The target was a DUF1579 domain-containing protein from Alphaproteobacteria.

Target sequence: MNCRSRRLPWGVIPLLSLMGNAGAAPAVLDGYAGTFSGSGTILEGPDATSHHVSCRFTILQQGATGLSLQGTCWAYLIISRSISADLAWNSRSGQVTGTYTGSRVGTARLSGRQTGTDFDLTIEWPKPLYGDTTAQMMVANLGPDRFRIIVTDRIGANGPVRATTDLTLLRR

Starting minibinder sequence: MIKEIKEKIKNAKTLKDFDKIFEELFEVFDQDDVIDTYEDLAELLKAPGFANYPIDKPLPDDIQEKVSDGLYFFIAENQ

Predicted starting complex, target first:
């Protein structure tokens, strides 16, 4: 009974030295939790060829400051890939860390910042992908039922920066 | 338009052709329903002979017919 609708002075206690909002996930994390379906494009192969993909993901809040993503993407009816990610968020600093599994090069490290309701992340691949080991990921909250994932990477050592992933996902 | 999509199904022969049709279905129909149909039709192709099937190679006639019929059924149920 005490946890609902109560606006105790405890929530306004000036304990600025505490570990942030350890007892409650921010509204930004709650906005990402759920089951989502959608589609978009990816680039694959040495020529960075564009492919349409369809995906289904489940995002769960993990504790007060984490998200866990699990899902599958498909192309051409016969190609499927399981995808997982785990993010940890520091509410005081806005820093985000995590892992991503699903690329052909193995498990990547994620790091970056929460900005408003969005996440601006750097992907660190365990092996070179398109000639380097980093890419940029933006996860944009587009409202209560929709978000977009965009990954950009340089294609080749001196080549152009392109969107290697561009997915729009809708809550089921 | 749905009539145009039906014509594309009639002429589809390859995995690549069918994926382009799914791309159009995503723009017209509910995404969850399209993905459910995608998964159902993909089940036809879980045999070992399709694991590395070239995406530009014509599907065997019986498989092509089953995928096409599944798409026609989907459109009829969701119009």

All structures and binding outcomes described here were predicted by computation rather than measured in a laboratory.

## Candidate 1: F22A

The first swap shortened the binder's Phe22, a helix 2 residue that only grazed the target's Leu77. Introducing F22A decreased predicted affinity, so the starting design remained the template, the best design so far and the base for the next swap. The variant could not be placed reliably on the target. So light a contact hardly explained the loss; the ring may have supported the binder's own fold.

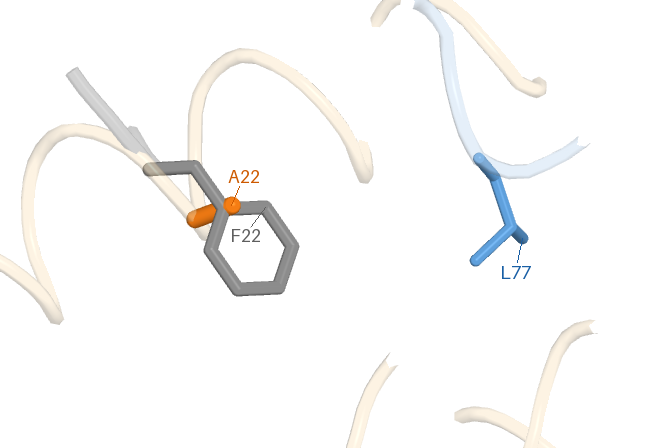
F22A beside the target's Leu77, with the old side chain in gray, the new one in orange and target residues in blue. The close-ups each come from a single predicted structure, whose polar contacts are dashed; the text goes by what most predictions agree on, which may be fewer bonds.

## Candidate 2: D36W

In helix 3, the binder's Asp36 formed a salt bridge with the target's Arg56. The predicted affinity with D36W showed a steep decline from the template, and the swap was dropped. No dependable binding arrangement emerged. Tryptophan removed the negative charge and added a bulky ring, either of which could have been costly beside the arginine.

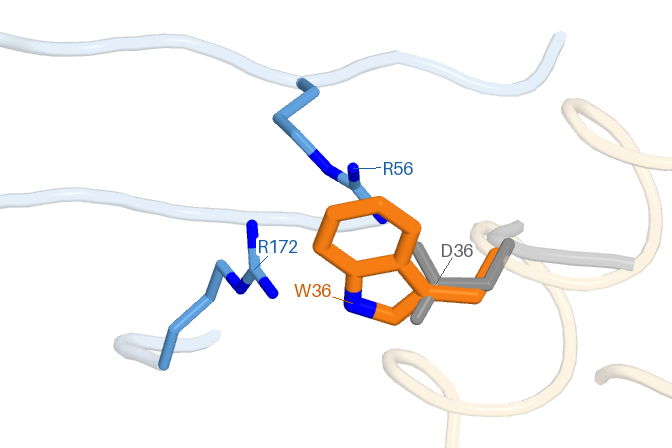
D36W laid onto the earlier design's pose, with the target's Arg56 and Arg172.

## Candidate 3: I35D

Next came I35D, at a helix 3 position where isoleucine rested against the target's Ser37 and Arg56. Relative to the template, computed affinity was greatly lowered, and the binder's placement became uncertain. A nearby arginine might seem to invite an acid, but a short, charged side chain probably covered this surface poorly and was expensive to strip of water.

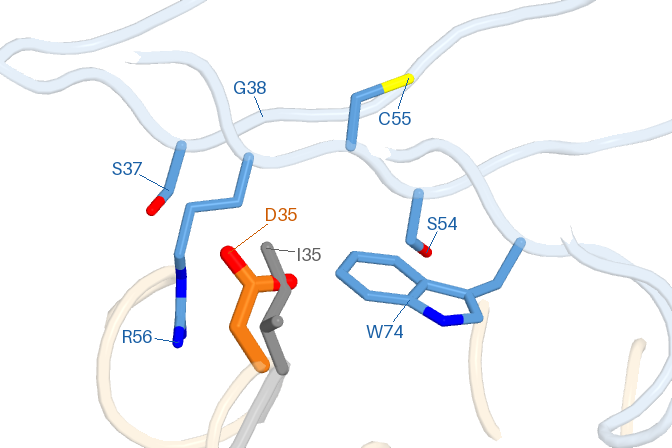
I35D laid onto the earlier design's pose, near the target's Ser37, Ser54 and Arg56.

## Candidate 4: E23D

The binder's Glu23, in helix 2, lay against the target's His52. In the E23D variant, predicted recognition of the target was poorer than in the template, and the modelled complex was too uncertain to read contacts from. Aspartate kept the charge but was shorter by a methylene group, suggesting that reach mattered. It also tends to suit helices less well than glutamate.

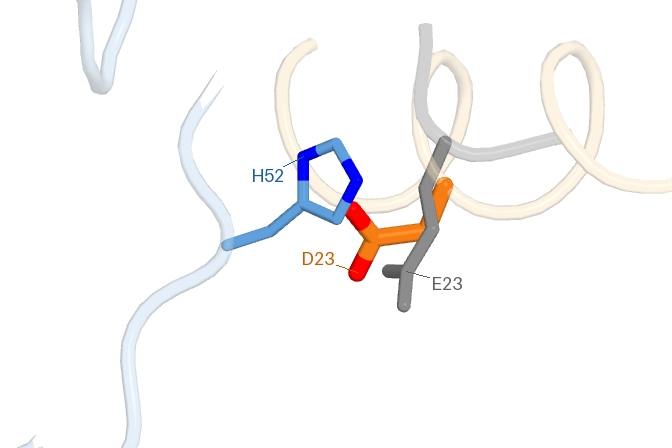
E23D beside the target's His52.

## Candidate 5: Y38F

Tyr38, in the binder's helix 3, nestled against the target's Trp74 and Leu77 and hydrogen-bonded to the backbone of Ala75, Tyr76 and Leu77. With the template as the baseline, Y38F sharply lowered predicted affinity and left no trustworthy pose. Phenylalanine lacks only the hydroxyl, so that group's bonds to the target backbone were probably an anchor that the ring alone could not replace.

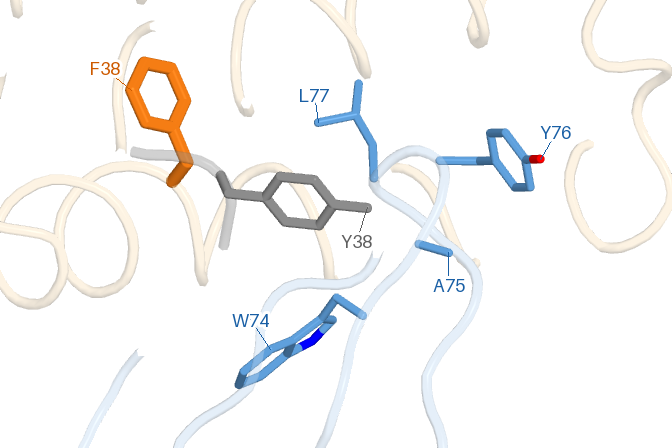
Y38F with the target's Trp74, Ala75, Tyr76 and Leu77.

## Candidate 6: D19N

The binder's Asp19, in helix 2, touched the target's Tyr76 and hydrogen-bonded to its backbone. After D19N, predicted affinity was much higher, and this candidate became the template.

Asn19 preserved those contacts and added a hydrogen bond to the backbone of the target's His52. Asparagine is about the size of aspartate, but its neutral amide can donate hydrogen bonds as well as accept them. That probably let it bridge separate stretches of target backbone without burying a charge.

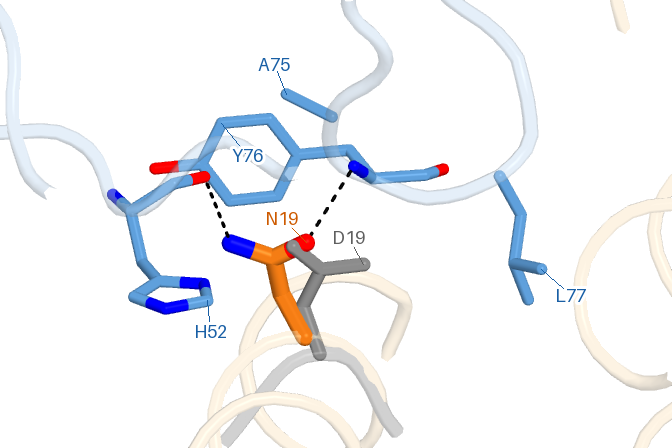
D19N with the target's His52, Ala75, Tyr76 and Leu77.

## Candidate 7: L45P

Leu45, in the binder's helix 3, made hydrophobic contact with the target's Leu77 and Ile78. Introducing L45P greatly decreased predicted affinity, so the D19N template stayed. The variant had no well-defined position on the target. Proline offers less nonpolar reach and lacks the backbone NH used in helical hydrogen bonding, so lost packing and a distorted helix were both plausible causes.

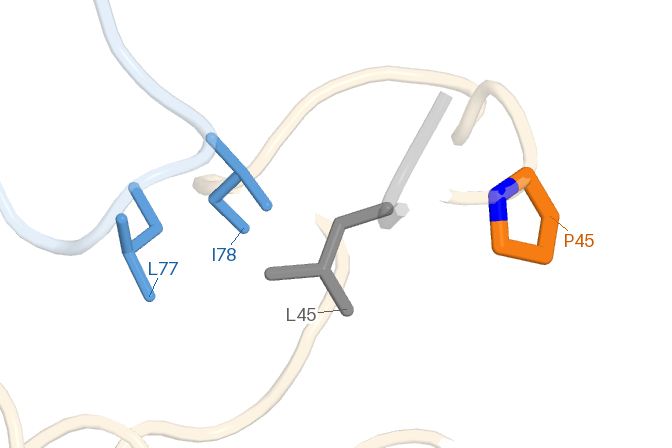
L45P laid onto the earlier design's pose, beside the target's Leu77 and Ile78.

## Candidate 8: D32N

In the template, Asp32 of helix 3 formed salt bridges with the target's Arg56 and Arg172. It also leaned on Arg172, hydrogen-bonded to Ser37 and bonded through its own backbone to Arg56. The affinity prediction for D32N was a large improvement over the template, and the swap was carried forward with D19N.

Asn32 gave up the salt bridges but still touched Arg172, and it hydrogen-bonded to Ser37, Arg172 and the backbone of Arg171. Other binder residues shifted too: Gln31 gained hydrogen bonds to Ser37 and Lys16 met Tyr76, while Phe22 lost Leu77 and Ile35 lost Arg56 and Trp74. The amide's ability to both donate and accept apparently suited this site better than a negative charge, though the wider adjustment may have contributed.

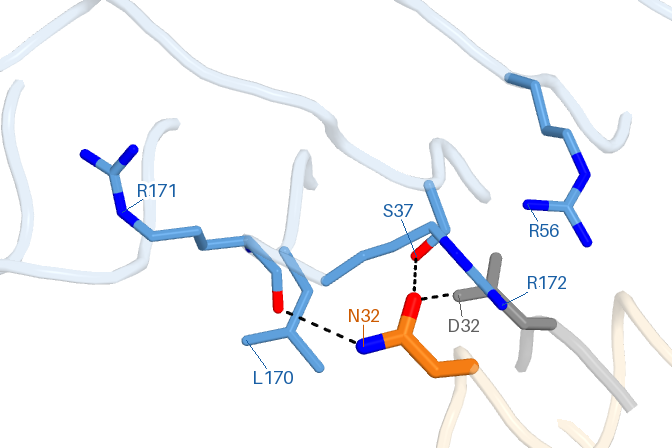
D32N with the target's Ser37, Arg56, Arg171 and Arg172.

## Candidate 9: N19I

N19I changed the binder residue that linked the backbones of the target's His52 and Tyr76 and also lay against Tyr76. Relative to the template, expected affinity was greatly lowered, so Asn19 stayed. No reliable pose was found. Isoleucine's branched hydrocarbon side chain cannot form hydrogen bonds, and it likely left those backbone groups without a partner.

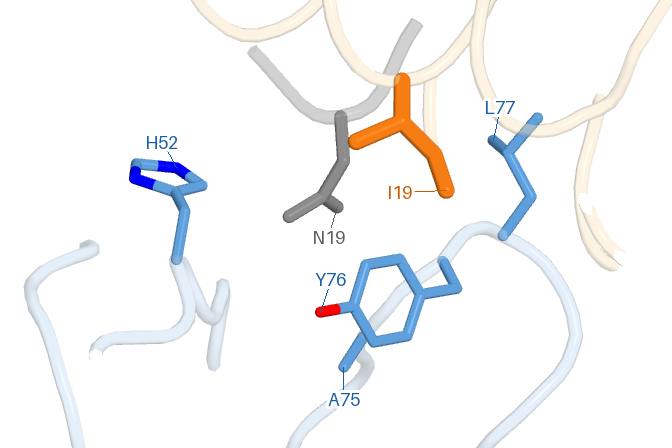
N19I with the target's His52, Ala75, Tyr76 and Leu77.

## Candidate 10: N19W

The same bridging Asn19, bonded to the target's His52 and Tyr76, was next swapped for tryptophan. In the N19W variant, predicted recognition was far poorer than in the template.

Trp19 spread across the target's Val53, Ser54, Trp74, Ala75 and Tyr76, but the backbone hydrogen bonds disappeared. Elsewhere, the binder's Phe22 gained contact with Leu77 and its Tyr38 with Ala75, while Leu15 lost Leu77, Lys16 lost Tyr76 and Phe26 lost Ser54. Covering more surface apparently could not replace a small, well-placed amide.

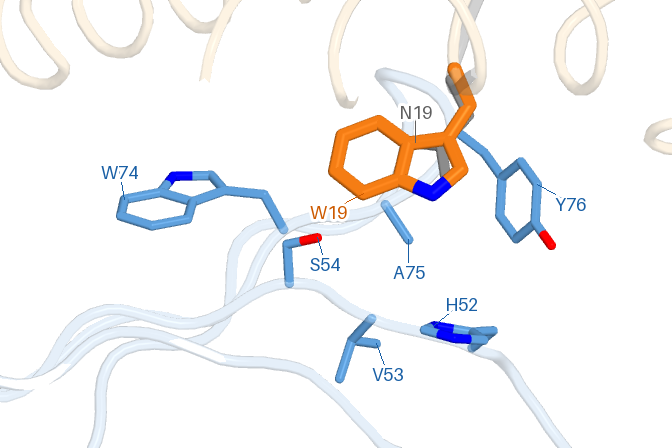
N19W with the old binder laid onto the new pose, showing the target's His52, Val53, Ser54, Trp74, Ala75 and Tyr76.

## Candidate 11: F26L

The ring of the binder's Phe26, in helix 2, covered the target's Ser39, His52 and Ser54. Against the template as baseline, F26L lowered predicted affinity and was set aside. Of these target residues, Leu26 reached only His52. The binder's Phe22 regained Leu77, but its Asn32 lost a hydrogen bond to Arg172. A broad, flat ring probably fitted this strand surface better than a smaller, branched side chain.

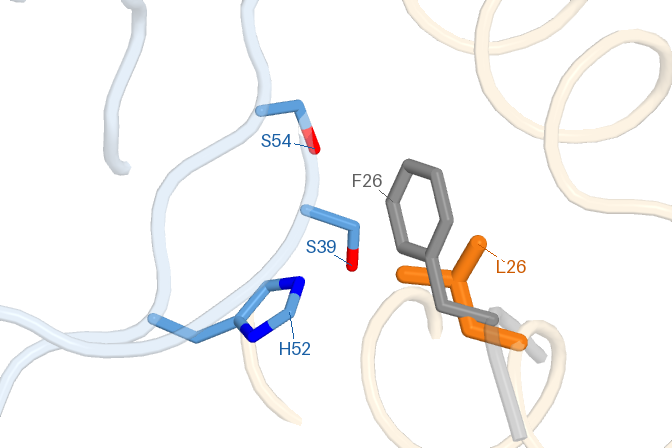
F26L with the target's Ser39, His52 and Ser54.

## Candidate 12: L15V

The binder's Leu15, in helix 2, sat against the target's Tyr76, Leu77 and Ile78. After L15V, computed affinity was much lower, and the model no longer settled on a credible complex. Valine is also hydrophobic, but it is shorter and branches closer to the backbone. It probably could not fill the same space, and it may have weakened the helix.

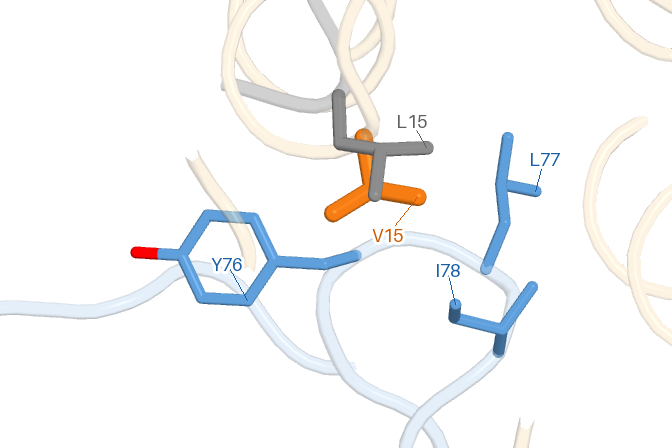
L15V with the target's Tyr76, Leu77 and Ile78.

## Candidate 13: I35Q

By this point, the binder's Ile35 touched the target's Ser37, Ser54 and Cys55. Introducing I35Q increased predicted affinity, and the swap joined D19N and D32N in the template.

Gln35 stayed against Ser37, lost the Cys55 contact and formed a hydrogen bond to Ser54. Set beside the aspartate tried on the starting design, this suggested that polarity alone was not enough. Glutamine is longer and uncharged, so it could plausibly cover the surface while offering the serine a partner.

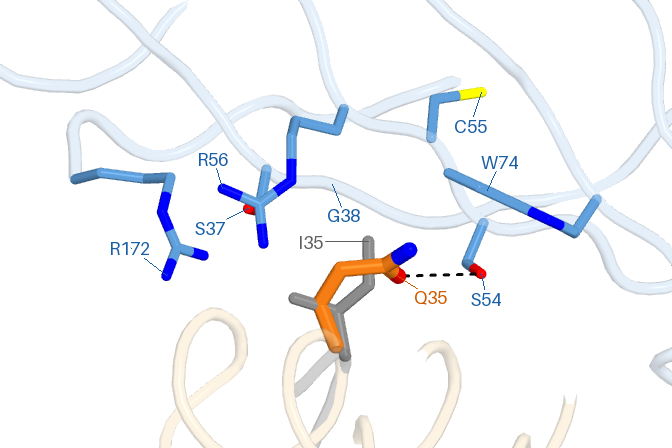
I35Q with the target's Ser37, Ser54, Cys55 and Arg56.

## Candidate 14: E23L

The binder's Glu23 still rested against the target's His52. The affinity forecast for E23L was a decline from the template, so glutamate was kept. Leu23 also touched His52, although the binder's Asn32 lost its backbone hydrogen bond to Arg172. The local contacts did not explain the result. Together with E23D, it suggested that both glutamate's length and its polar tip were useful.

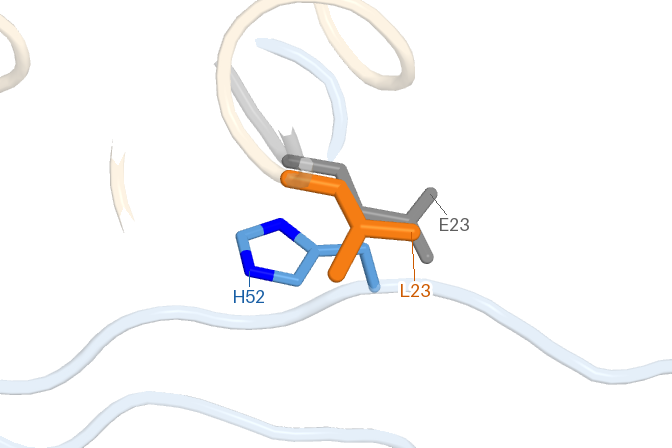
E23L beside the target's His52.

## Candidate 15: F18E

F18E replaced a helix 2 ring that made only glancing contact with the target's Leu77. Relative to the template, predicted affinity was greatly lowered, and the swap was discarded. Glu18 brushed Leu77 just as lightly, so the contacts offered no explanation. The binder's Phe18 may have belonged to its hydrophobic core, where a charge would be disruptive.

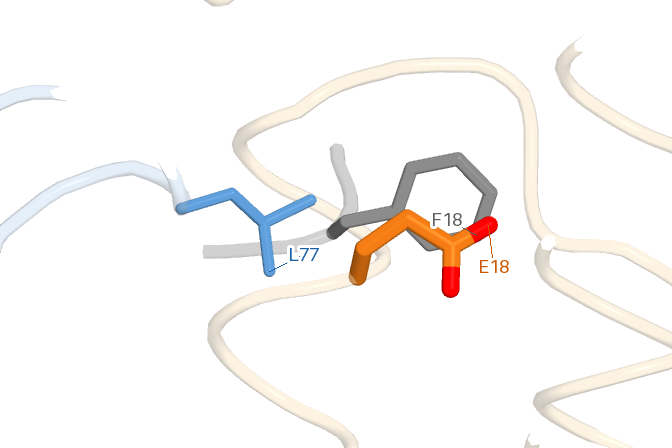
F18E beside the target's Leu77.

## Candidate 16: N32D

N32D restored the original aspartate, now alongside Gln35. The binder's Asn32 had been touching the target's Arg172 and hydrogen-bonding to Ser37, Arg172 and the backbone of Arg171. In this variant, predicted recognition was poorer than in the template, so asparagine remained.

Asp32 kept the Ser37 bond and formed a salt bridge with Arg172, but lost the hydrogen bonds to Arg171 and Arg172. The amide was thus favored in both settings, plausibly because a carboxylate cannot donate a hydrogen bond to a backbone carbonyl.

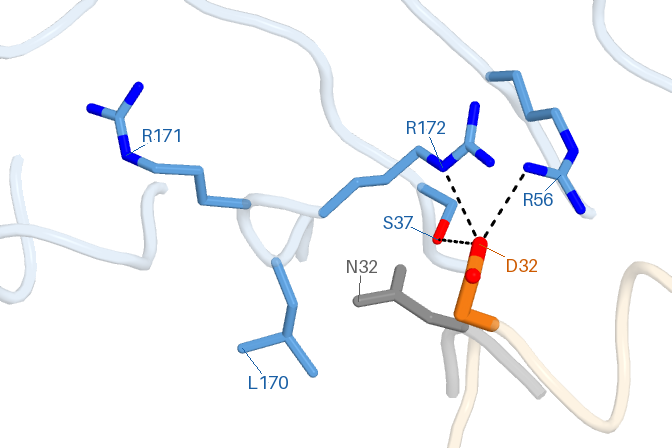
N32D with the target's Ser37, Arg56, Arg171 and Arg172.

## Candidate 17: L15D

In the current template, the binder's Leu15 contacted the target's Leu77 and Ile78. With that design as the baseline, L15D sharply lowered predicted affinity and gave no convincing pose. Aspartate put a short, charged group against a nonpolar patch. As with valine, the likely problem included losing leucine's hydrophobic reach.

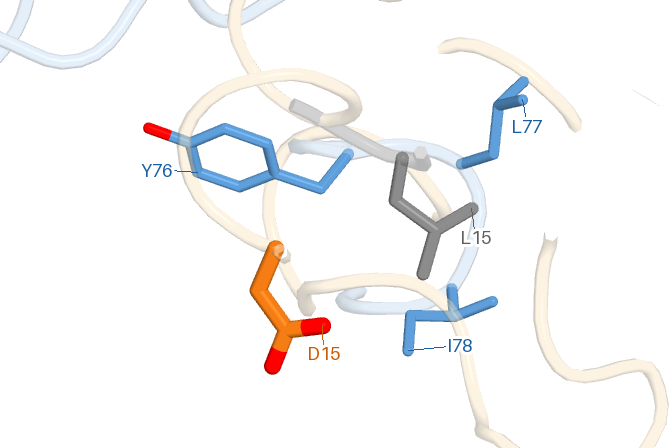
L15D laid onto the earlier design's pose, with the target's Tyr76, Leu77 and Ile78.

## What the predictions favored

The best design was candidate 13, carrying D19N, D32N and I35Q. Its predicted binding was far better than that of the starting design, and its interface was modelled with confidence.

Final sequence: MIKEIKEKIKNAKTLKDFNKIFEELFEVFDQNDVQDTYEDLAELLKAPGFANYPIDKPLPDDIQEKVSDGLYFFIAENQ

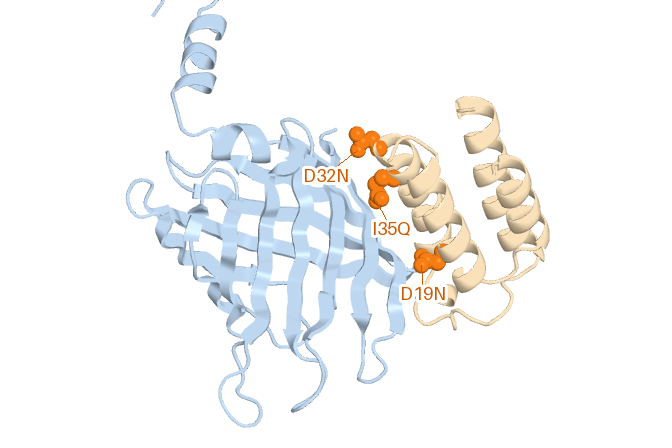
The whole final complex, with the target in pale blue, the binder in pale orange and the side chains changed from the start as orange spheres.

Around the target's Trp74 to Ile78, the predictions favored hydrophobic cover combined with hydrogen bonds to the backbone. The binder's Leu15 and Leu45 covered Leu77 and Ile78, Tyr38 needed its hydroxyl, and Asn19 linked Tyr76 to His52. The binder's Ala42 and Ile55 also touched this region but were not varied.

Along the target's strands, the predictions favored an aromatic ring at binder position 26, over Ser39, His52 and Ser54, and glutamate at 23, beside His52. Neutral amides did best at 32, near Ser37, Arg171 and Arg172, and at 35, near Ser37 and Ser54. Acids still had a place: the binder's Asp36 paired with Arg56 and Arg172, and its untested Glu39 with Arg56.

The changes to avoid, by these predictions, were acids at binder positions 15, 18, 19, 32 and 35, hydrophobic replacements at 19, 23 and 36, proline at 45, and smaller side chains at 15, 22, 23 and 26. Phe18 and Phe22 were worth keeping despite making little contact with the target.